# Nanobody substitutions against protein S100

Target, protein S100 from Passeriformes: MPTETERCIESLLAVFQRYAGREGSSVTLSKREFRAFMDTELAAFTKNQKDPGVVDRMMKKLDMNSDGQLDFQEFLNLIGGIAVACHDSLILKSPNP

Starting nanobody (both chains numbered sequentially): QVQLVESGGGLVQPGGSLRLSCAASGFSLDDYSLSWVRQAPGEGFEWVSSINFFDIVTDGDSAKGRFTTSRDDAKNTLYLQMSNLQPEDTGVYYCATRERPGGRLLLSSWGQGTQVTVSS

In silico complex, binder last:
């Protein structure tokens, strides 16, 4: 049986594939697919960003080869950045003696 | 070494707006988050917001709904746009970084701060 961590990895892959399969290449996310992912799967987080251009700038910073597509590695870089930001915010809200 | 210099503070009436700047040098934003922290007279430090390389912003309770955090990569500068300021927002506003990647101190390098005064 898969462990909880293995399930988390499988879920991330499944989400990526669900959005990447909508148009063009099924192994990368287009800008449209990435925006749909952000607005649907990370809606609360995206709402908190308040800058309407933030998704476009995230895409530009993640797209290492500048082809307008995100592969799975680039997608995971974003997920990692979000996870670290969330973890840091929990620490910063709790006073550090 | 990381250096941080805040500016843009001043005296403002309730309901007013200010834009604070924090000029960063000595590091690439790729490896750090930048944070705004404030201290009211006679109080401890309160975390206001943070932003990282991907423009991922996290807000403390005081920032939600009124303050917008952004950065300009070309200028390596962090901004805090404050609106609808109230007397309880009075204090010294600092920018600070997380210690370099791998460090255990969450906020280790601080600027000298900029004073914001909201008079009723």
């Amino acid at each position: 049986m898969p462990t909880e961590t293995e399930r988390c990895i499988e879920s991330l892959l499944a989400v990526f594939q669900r959005y990447a399969g909508r148009e063009g290449s099924s192994v990368t996310l287009s800008k449209r697919e990435f925006r749909a992912f952000m607005d649907t799967e990370l809606a609360a987080f995206t709402k908190n960003q308040k800058d309407p251009g933030v998704v476009d700038r995230m895409m530009k910073k993640l797209d290492m080869n500048s082809d307008g597509q995100l592969d799975f590695q680039e997608f995971l870089n974003l997920i990692g950045g979000i996870a670290v930001a969330c973890h840091d915010s929990l620490i910063l809200k709790s006073p550090n003696p | 070494q990381v250096q941080l210099v805040e500016s843009g503070g001043g005296l403002v009436q309730p309901g007013g707006s200010l834009r604070l700047s924090c000029a960063a040098s000595g590091f690439s934003l790729d490896d750090y988050s930048l944070s705004w922290v404030r201290q009211a007279p006679g109080e401890g430090f309160e975390w206001v917001s943070s932003i990282n390389f991907f423009d991922i912003v996290t807000d403390g309770d005081s920032a939600k709904g009124r303050f917008t955090t952004s950065r300009d990569d070309a200028k390596n500068t962090l901004y805090l746009q404050m609106s609808n300021l109230q007397p309880e927002d009075t204090g010294v506003y600092y920018c600070a970084t997380r210690e370099r990647p791998g460090g255990r101190l969450l906020l280790s390098s601080w600027g000298q701060g900029t004073q914001v005064t909201v008079s009723s």

All structures and effects on binding were computed, not measured.

## p.Ile56Met + p.Leu106His

In the starting binder, CDR2 Ile56 lay against the target's Phe45 and Ile82, and CDR3 Leu106 against its Asp88, Ile91 and Leu92. The predicted effect on affinity was detrimental. No reliable complex emerged, so contacts could not explain the decline.

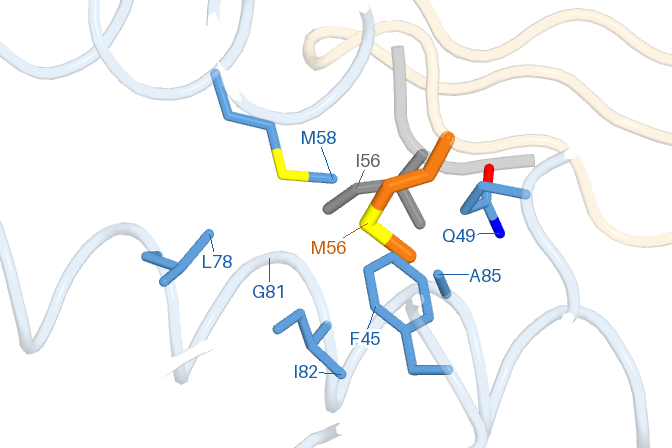
p.Ile56Met near the target's Phe45 and Ile82, with the old side chain gray, the new one orange and target residues blue. Only one of the repeated predictions is pictured each time, with dashes for its possible hydrogen bonds; the text goes by what most predictions agree on, which may be fewer bonds.

## p.Asp55Glu + p.Arg98Ile

CDR2 Asp55 formed salt bridges with the target's Arg57 and Lys61, and CDR3 Arg98 with its Asp88. This candidate was predicted to bind far more tightly and became the incumbent. The binder shifted: Glu55 paired with Arg57 and reached the target's Val54, while Ile98 only grazed the surface. The binder's Arg100 took over the bridge to Asp88, and its Leu105 replaced Leu106 against Asp88 and Leu92. Glutamate's longer reach and the rearranged CDR3 could each have helped.

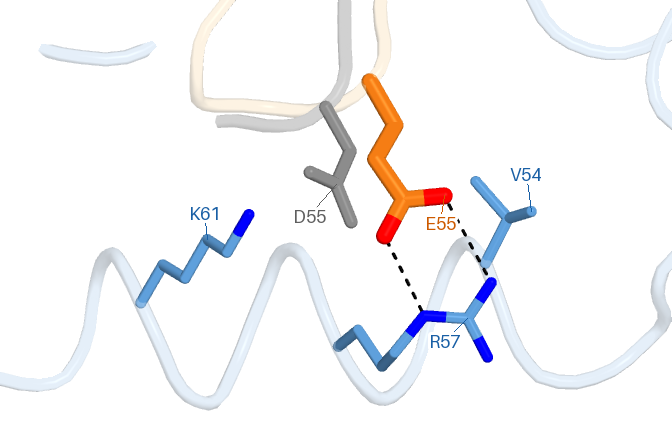
p.Asp55Glu with the target's Val54, Arg57 and Lys61.

## p.Phe54Ile + p.Arg100Pro

CDR2 Phe54 nestled among the target's Lys61, Leu62, Asn77, Leu78 and Gly81, while Arg100 paired with its Asp88. With both substituted, modelled binding was worse. Ile54 kept only the leucines and Pro100 had no stable contact, although the binder's Asp30 gained a backbone hydrogen bond with Lys61. Poorer filling of the pocket and the lost charge pair were plausible causes.

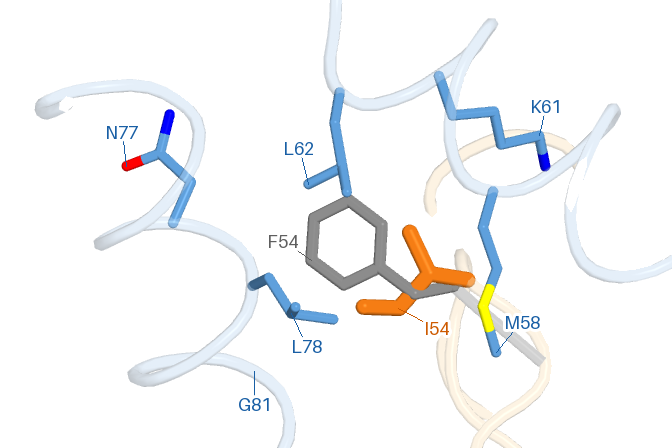
p.Phe54Ile with the target's Lys61, Leu62 and Leu78.

## p.Glu55Asp + p.Thr58Tyr

Glu55 touched the target's Val54 and Arg57, and CDR2 Thr58 its Ala85 and Ser89. The pair probably left the binder far less tightly bound. Asp55 still bridged to Arg57 but missed Val54, and Tyr58 traded Ser89 for the target's Cys86. The binder's framework Asp73 also lost its bridge to the target's Lys61. The shorter acid or the bulky ring may have unseated CDR2.

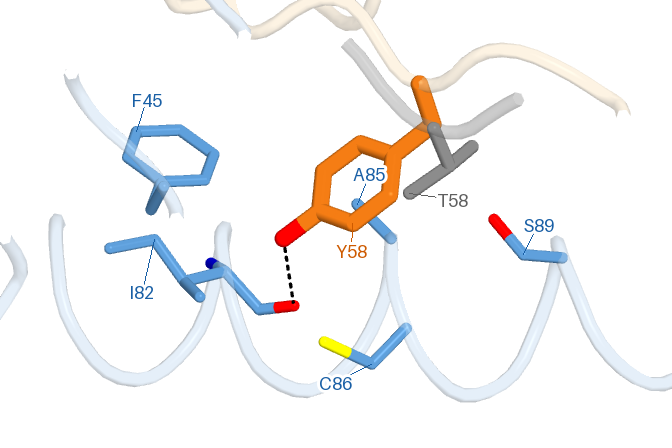
p.Thr58Tyr with the target's Ala85, Cys86 and Ser89.

## p.Ser35Arg + p.Ile56Ala

CDR1 Ser35 brushed the target's Leu92, and Ile56 covered its Phe45 and Ile82. Following these substitutions, predicted binding was much weaker, with no dependable pose. Alanine offers little hydrophobic surface and arginine needs room, but neither explanation could be checked against contacts.

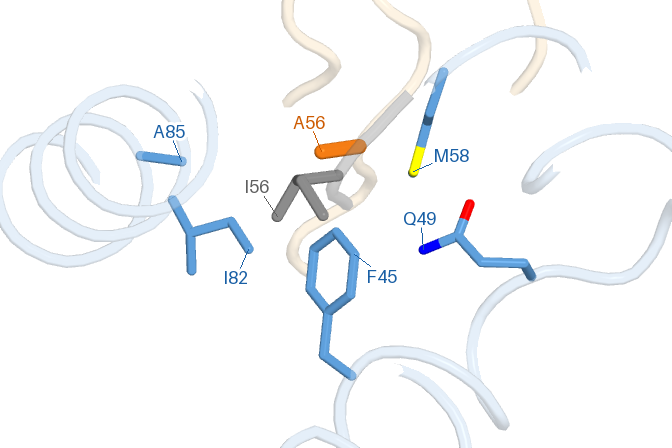
p.Ile56Ala near the target's Phe45 and Ile82.

## p.Asp30Tyr + p.Phe53Glu

CDR1 Asp30 had no lasting contact, while CDR2 Phe53 rested on the target's Lys61 and shared a backbone hydrogen bond with it. The change was computed to enhance affinity and was carried forward. Glu53 kept the hydrogen bond without forming a salt bridge, and Tyr30 both packed against Lys61 and made a backbone hydrogen bond with it. The tyrosine may have taken over covering the lysine's hydrocarbon stem.

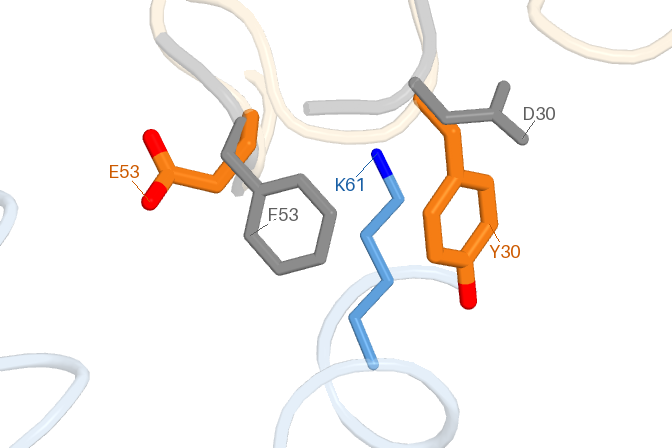
p.Phe53Glu and p.Asp30Tyr with the target's Lys61.

## p.Ser35Gly + p.Arg100Leu + p.Leu107Phe

Ser35 skimmed the target's Leu92, CDR3 Leu107 packed against it, and Arg100 paired with the target's Asp88. The expected effect on affinity was strongly detrimental. The complex could not be placed reliably, leaving the cause open, though leucine could not have preserved the salt bridge.

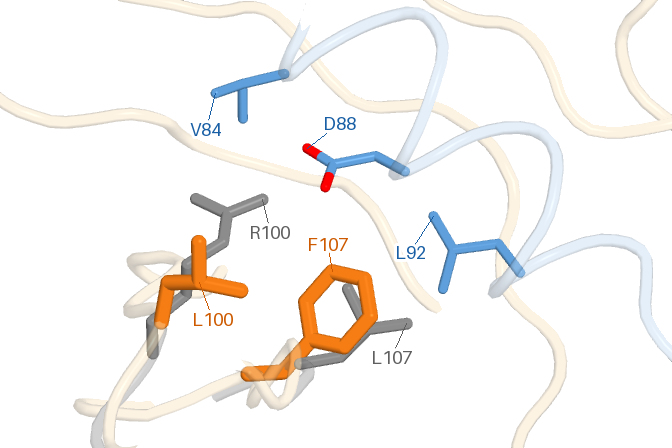
p.Leu107Phe and p.Arg100Leu near the target's Asp88 and Leu92.

## p.Asn52Asp + p.Val57Glu + p.Leu105Phe

In CDR2, Asn52 hydrogen-bonded to the backbone of the target's Gly81, and Val57 grazed its Phe45. Leu105 lay across the target's Asp88, Ile91 and Leu92. This candidate was predicted to bind far less tightly than the incumbent. Phe105 kept the same partners, but Asp52 lost the hydrogen bond, perhaps because aspartate cannot donate one. Glu57 and the binder's Asp59 formed salt bridges with the target's Lys47, which may have drawn CDR2 out of position, as Glu55 left Val54 and Thr58 left Ser89.

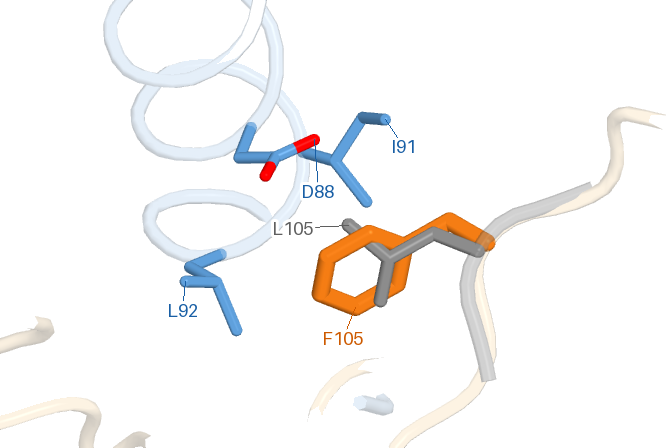
p.Leu105Phe with the target's Asp88, Ile91 and Leu92.

## p.Asn52Tyr + p.Glu53Leu

Asn52 and Glu53 made hydrogen bonds involving backbone atoms with the target's Gly81 and Lys61, respectively. Once both were replaced, the binder was expected to bind worse. Tyr52 moved to the target's Ala85 and Asp88, hydrogen-bonding to the latter. Leu53 made no persistent contact, and the binder's Tyr30 lost its bond to Lys61. The new contacts apparently did not repay the lost anchoring.

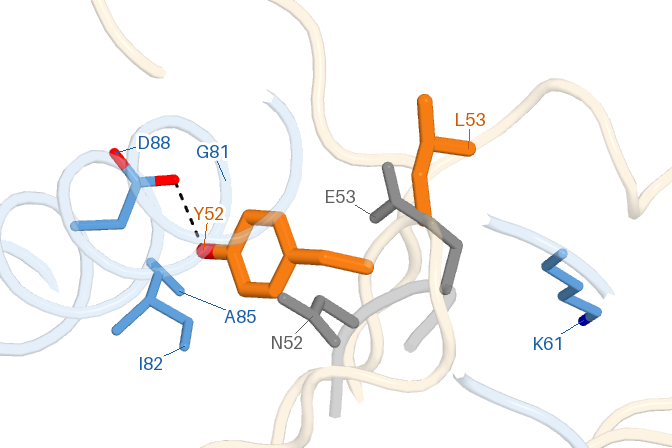
p.Asn52Tyr and p.Glu53Leu with the target's Lys61, Gly81, Ala85 and Asp88.

## p.Ile56Tyr + p.Arg100Lys

Ile56 sat on the target's Phe45 and Ile82, and Arg100 bridged to its Asp88. Predicted binding stayed about as tight, and the incumbent was retained. Tyr56 kept both partners and added the target's Ala85, while Lys100 preserved the bridge. The patch seemed to accommodate a ring, and Asp88 either positive side chain.

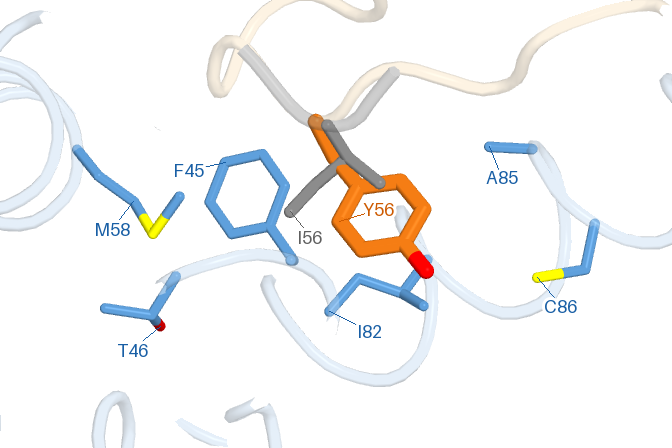
p.Ile56Tyr with the target's Phe45, Ile82 and Ala85.

## p.Ile56Leu + p.Arg100Tyr

Again, Ile56 met the target's Phe45 and Ile82, and Arg100 its Asp88. Following this pair, modelled binding was weaker. Leu56 kept the same partners, though the binder's Phe54 slipped off the target's Leu78. Tyr100 packed against and hydrogen-bonded to Asp88, probably a poor replacement for a charge pair.

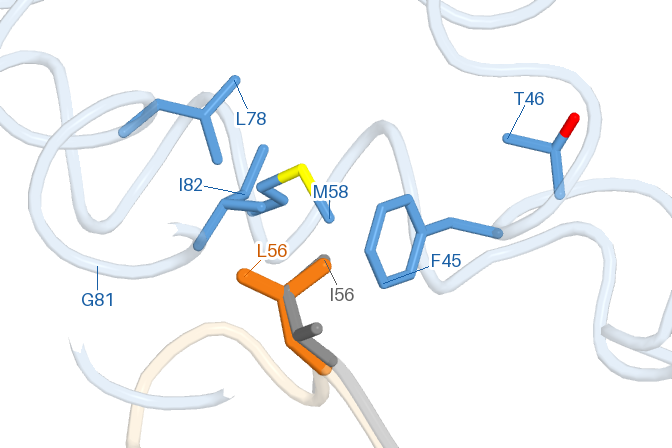
p.Ile56Leu with the target's Phe45, Leu78 and Ile82.

## p.Val57Pro + p.Leu107Ile

Val57 lightly touched the target's Phe45, and Leu107 leaned on its Leu92. The change was computed to reduce affinity. Pro57 grazed the target's Phe45 and Gln49, and Ile107 still met Leu92. These contacts did not explain the result, although proline may have strained CDR2.

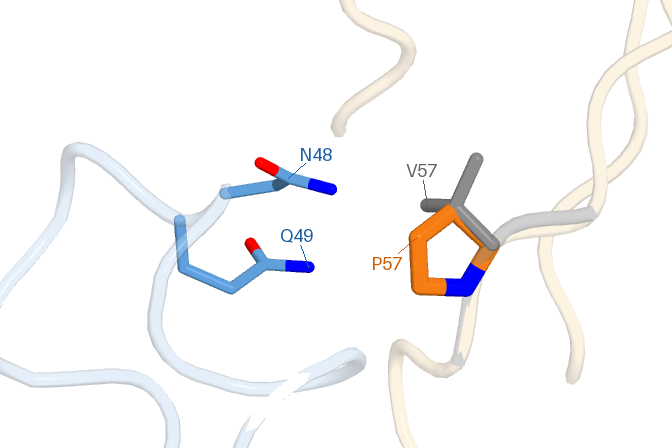
p.Val57Pro with the target's Asn48 and Gln49.

## p.Ser50Arg + p.Phe54Met

CDR2 Ser50 just reached the target's Leu92, and Phe54 sat among its Lys61, Leu62, Leu78 and Gly81. The predicted effect on affinity was severely detrimental. Arg50 hydrogen-bonded to the target's Ser89, and Met54 held only the leucines. The binder slid, its framework Trp47 leaving the target's Ser89 and Lys93 as the framework met the target's Pro95, and Asn52 lost its bond to Gly81. Arginine may have been too large for a serine's space, and methionine a poor stand-in for the ring.

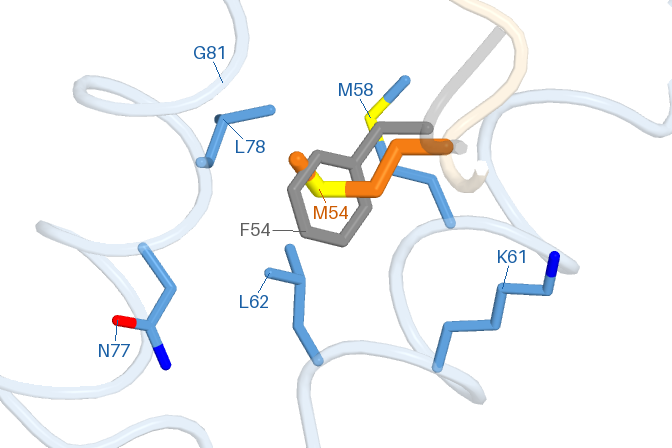
p.Phe54Met with the target's Lys61, Leu62, Leu78 and Gly81.

## p.Glu53Trp + p.Ile56Tyr + p.Arg100Lys

Glu53 had its backbone bond with the target's Lys61, Ile56 covered the target's Phe45 and Ile82, and Arg100 paired with its Asp88. This candidate was predicted to bind more tightly and became the incumbent. Trp53 kept the bond and packed against the target's Lys61 and Leu62. Tyr56 added the target's Met58 and Ala85, the binder's Phe54 gained Met58 and Ile82, and Lys100 held the bridge. Tyr30 let go of Lys61, and Asn52 of Gly81. Since p.Ile56Tyr + p.Arg100Lys had been about neutral, tryptophan made the difference in this background, probably by burying more hydrophobic surface.

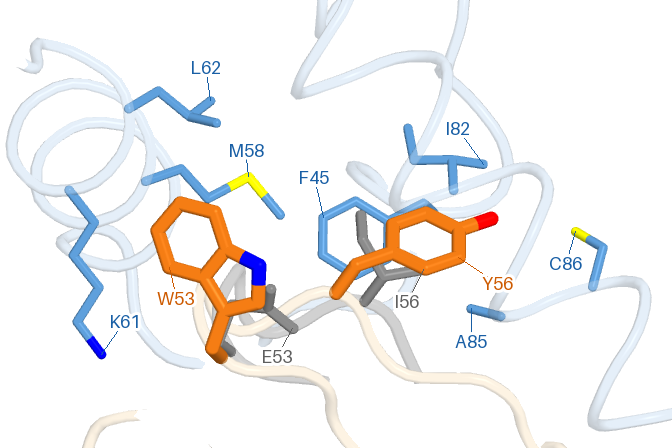
p.Ile56Tyr and p.Glu53Trp with the target's Phe45, Met58, Lys61, Leu62 and Ile82.

## p.Ser50Lys + p.Glu55Tyr

Ser50 skirted the target's Leu92, while Glu55 now bridged to both its Arg57 and Lys61. With these substitutions, the binder was expected to bind far worse. Tyr55 lay against the target's Val54, Arg57, Met58 and Lys61 but could not form salt bridges. Lys50 scarcely reached the target's Asp88 and Ser89, and the binder's Trp47 again left Ser89 and Lys93. Both the missing acid and a long basic residue at position 50 were plausible causes.

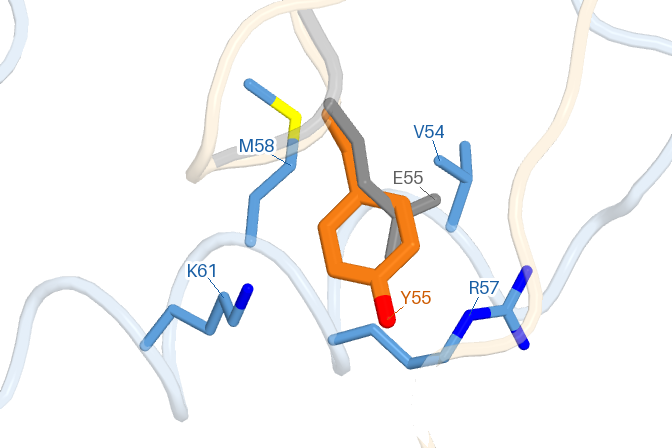
p.Glu55Tyr with the target's Val54, Arg57, Met58 and Lys61.

## p.Ile98Phe + p.Lys100Ile

Ile98 grazed the target's Asp88, and Lys100 formed a salt bridge with it. The pair probably loosened binding in the model. Phe98 packed against the target's Asp88 and Leu92, and Ile100 against Asp88, while the binder's Leu105 left Asp88 and Leu107 left Leu92. The ring may have displaced those leucines, and the acid had lost its charged partner.

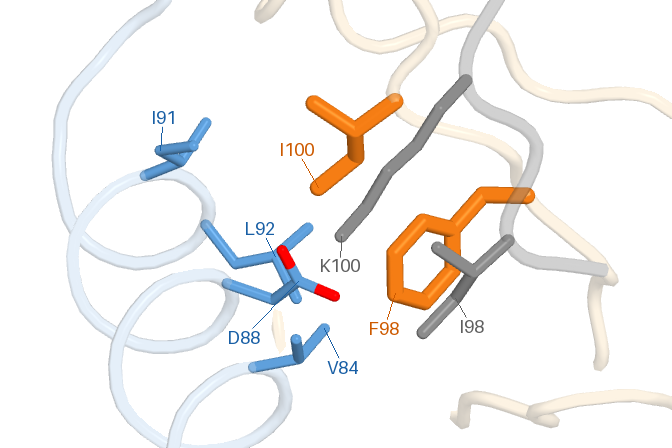
p.Lys100Ile and p.Ile98Phe with the target's Asp88 and Leu92.

## Final design and target preferences

The best design was the p.Glu53Trp + p.Ile56Tyr + p.Arg100Lys candidate, which also carried p.Asp30Tyr, p.Asp55Glu and p.Arg98Ile. It was predicted to bind far better than the start, with a confidently modelled interface.

Final sequence: QVQLVESGGGLVQPGGSLRLSCAASGFSLYDYSLSWVRQAPGEGFEWVSSINWFEYVTDGDSAKGRFTTSRDDAKNTLYLQMSNLQPEDTGVYYCATIEKPGGRLLLSSWGQGTQVTVSS

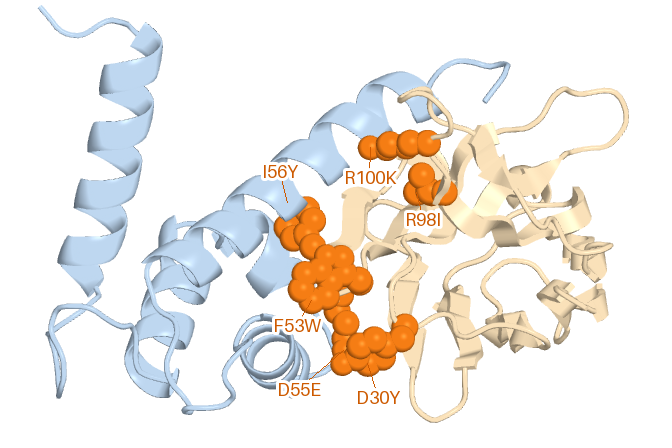
The final complex, with the target pale blue, the binder pale orange and side chains differing from the start as orange spheres.

The predictions favored an aromatic CDR2 against the target's helices: Trp53 on Lys61 and Leu62, Phe54 between Met58, Leu62, Leu78 and Ile82, and Tyr56 (or isoleucine) on Phe45 and Ile82. They also favored complementary charges, with the binder's Glu55 facing Arg57 and Lys61, and lysine or arginine at position 100 facing Asp88. The binder's Trp47, Leu105 and Leu107 supplied hydrophobic cover around the target's Leu92, and its compact Thr58 fitted against Ala85 and Ser89.

The predictions disfavored candidates with an uncharged residue at binder position 100, a nonaromatic one at 54, a long basic one at 35 or 50, or a replacement for Asn52, Glu55 or Val57. These substitutions always came with others, so their individual costs remained inferences.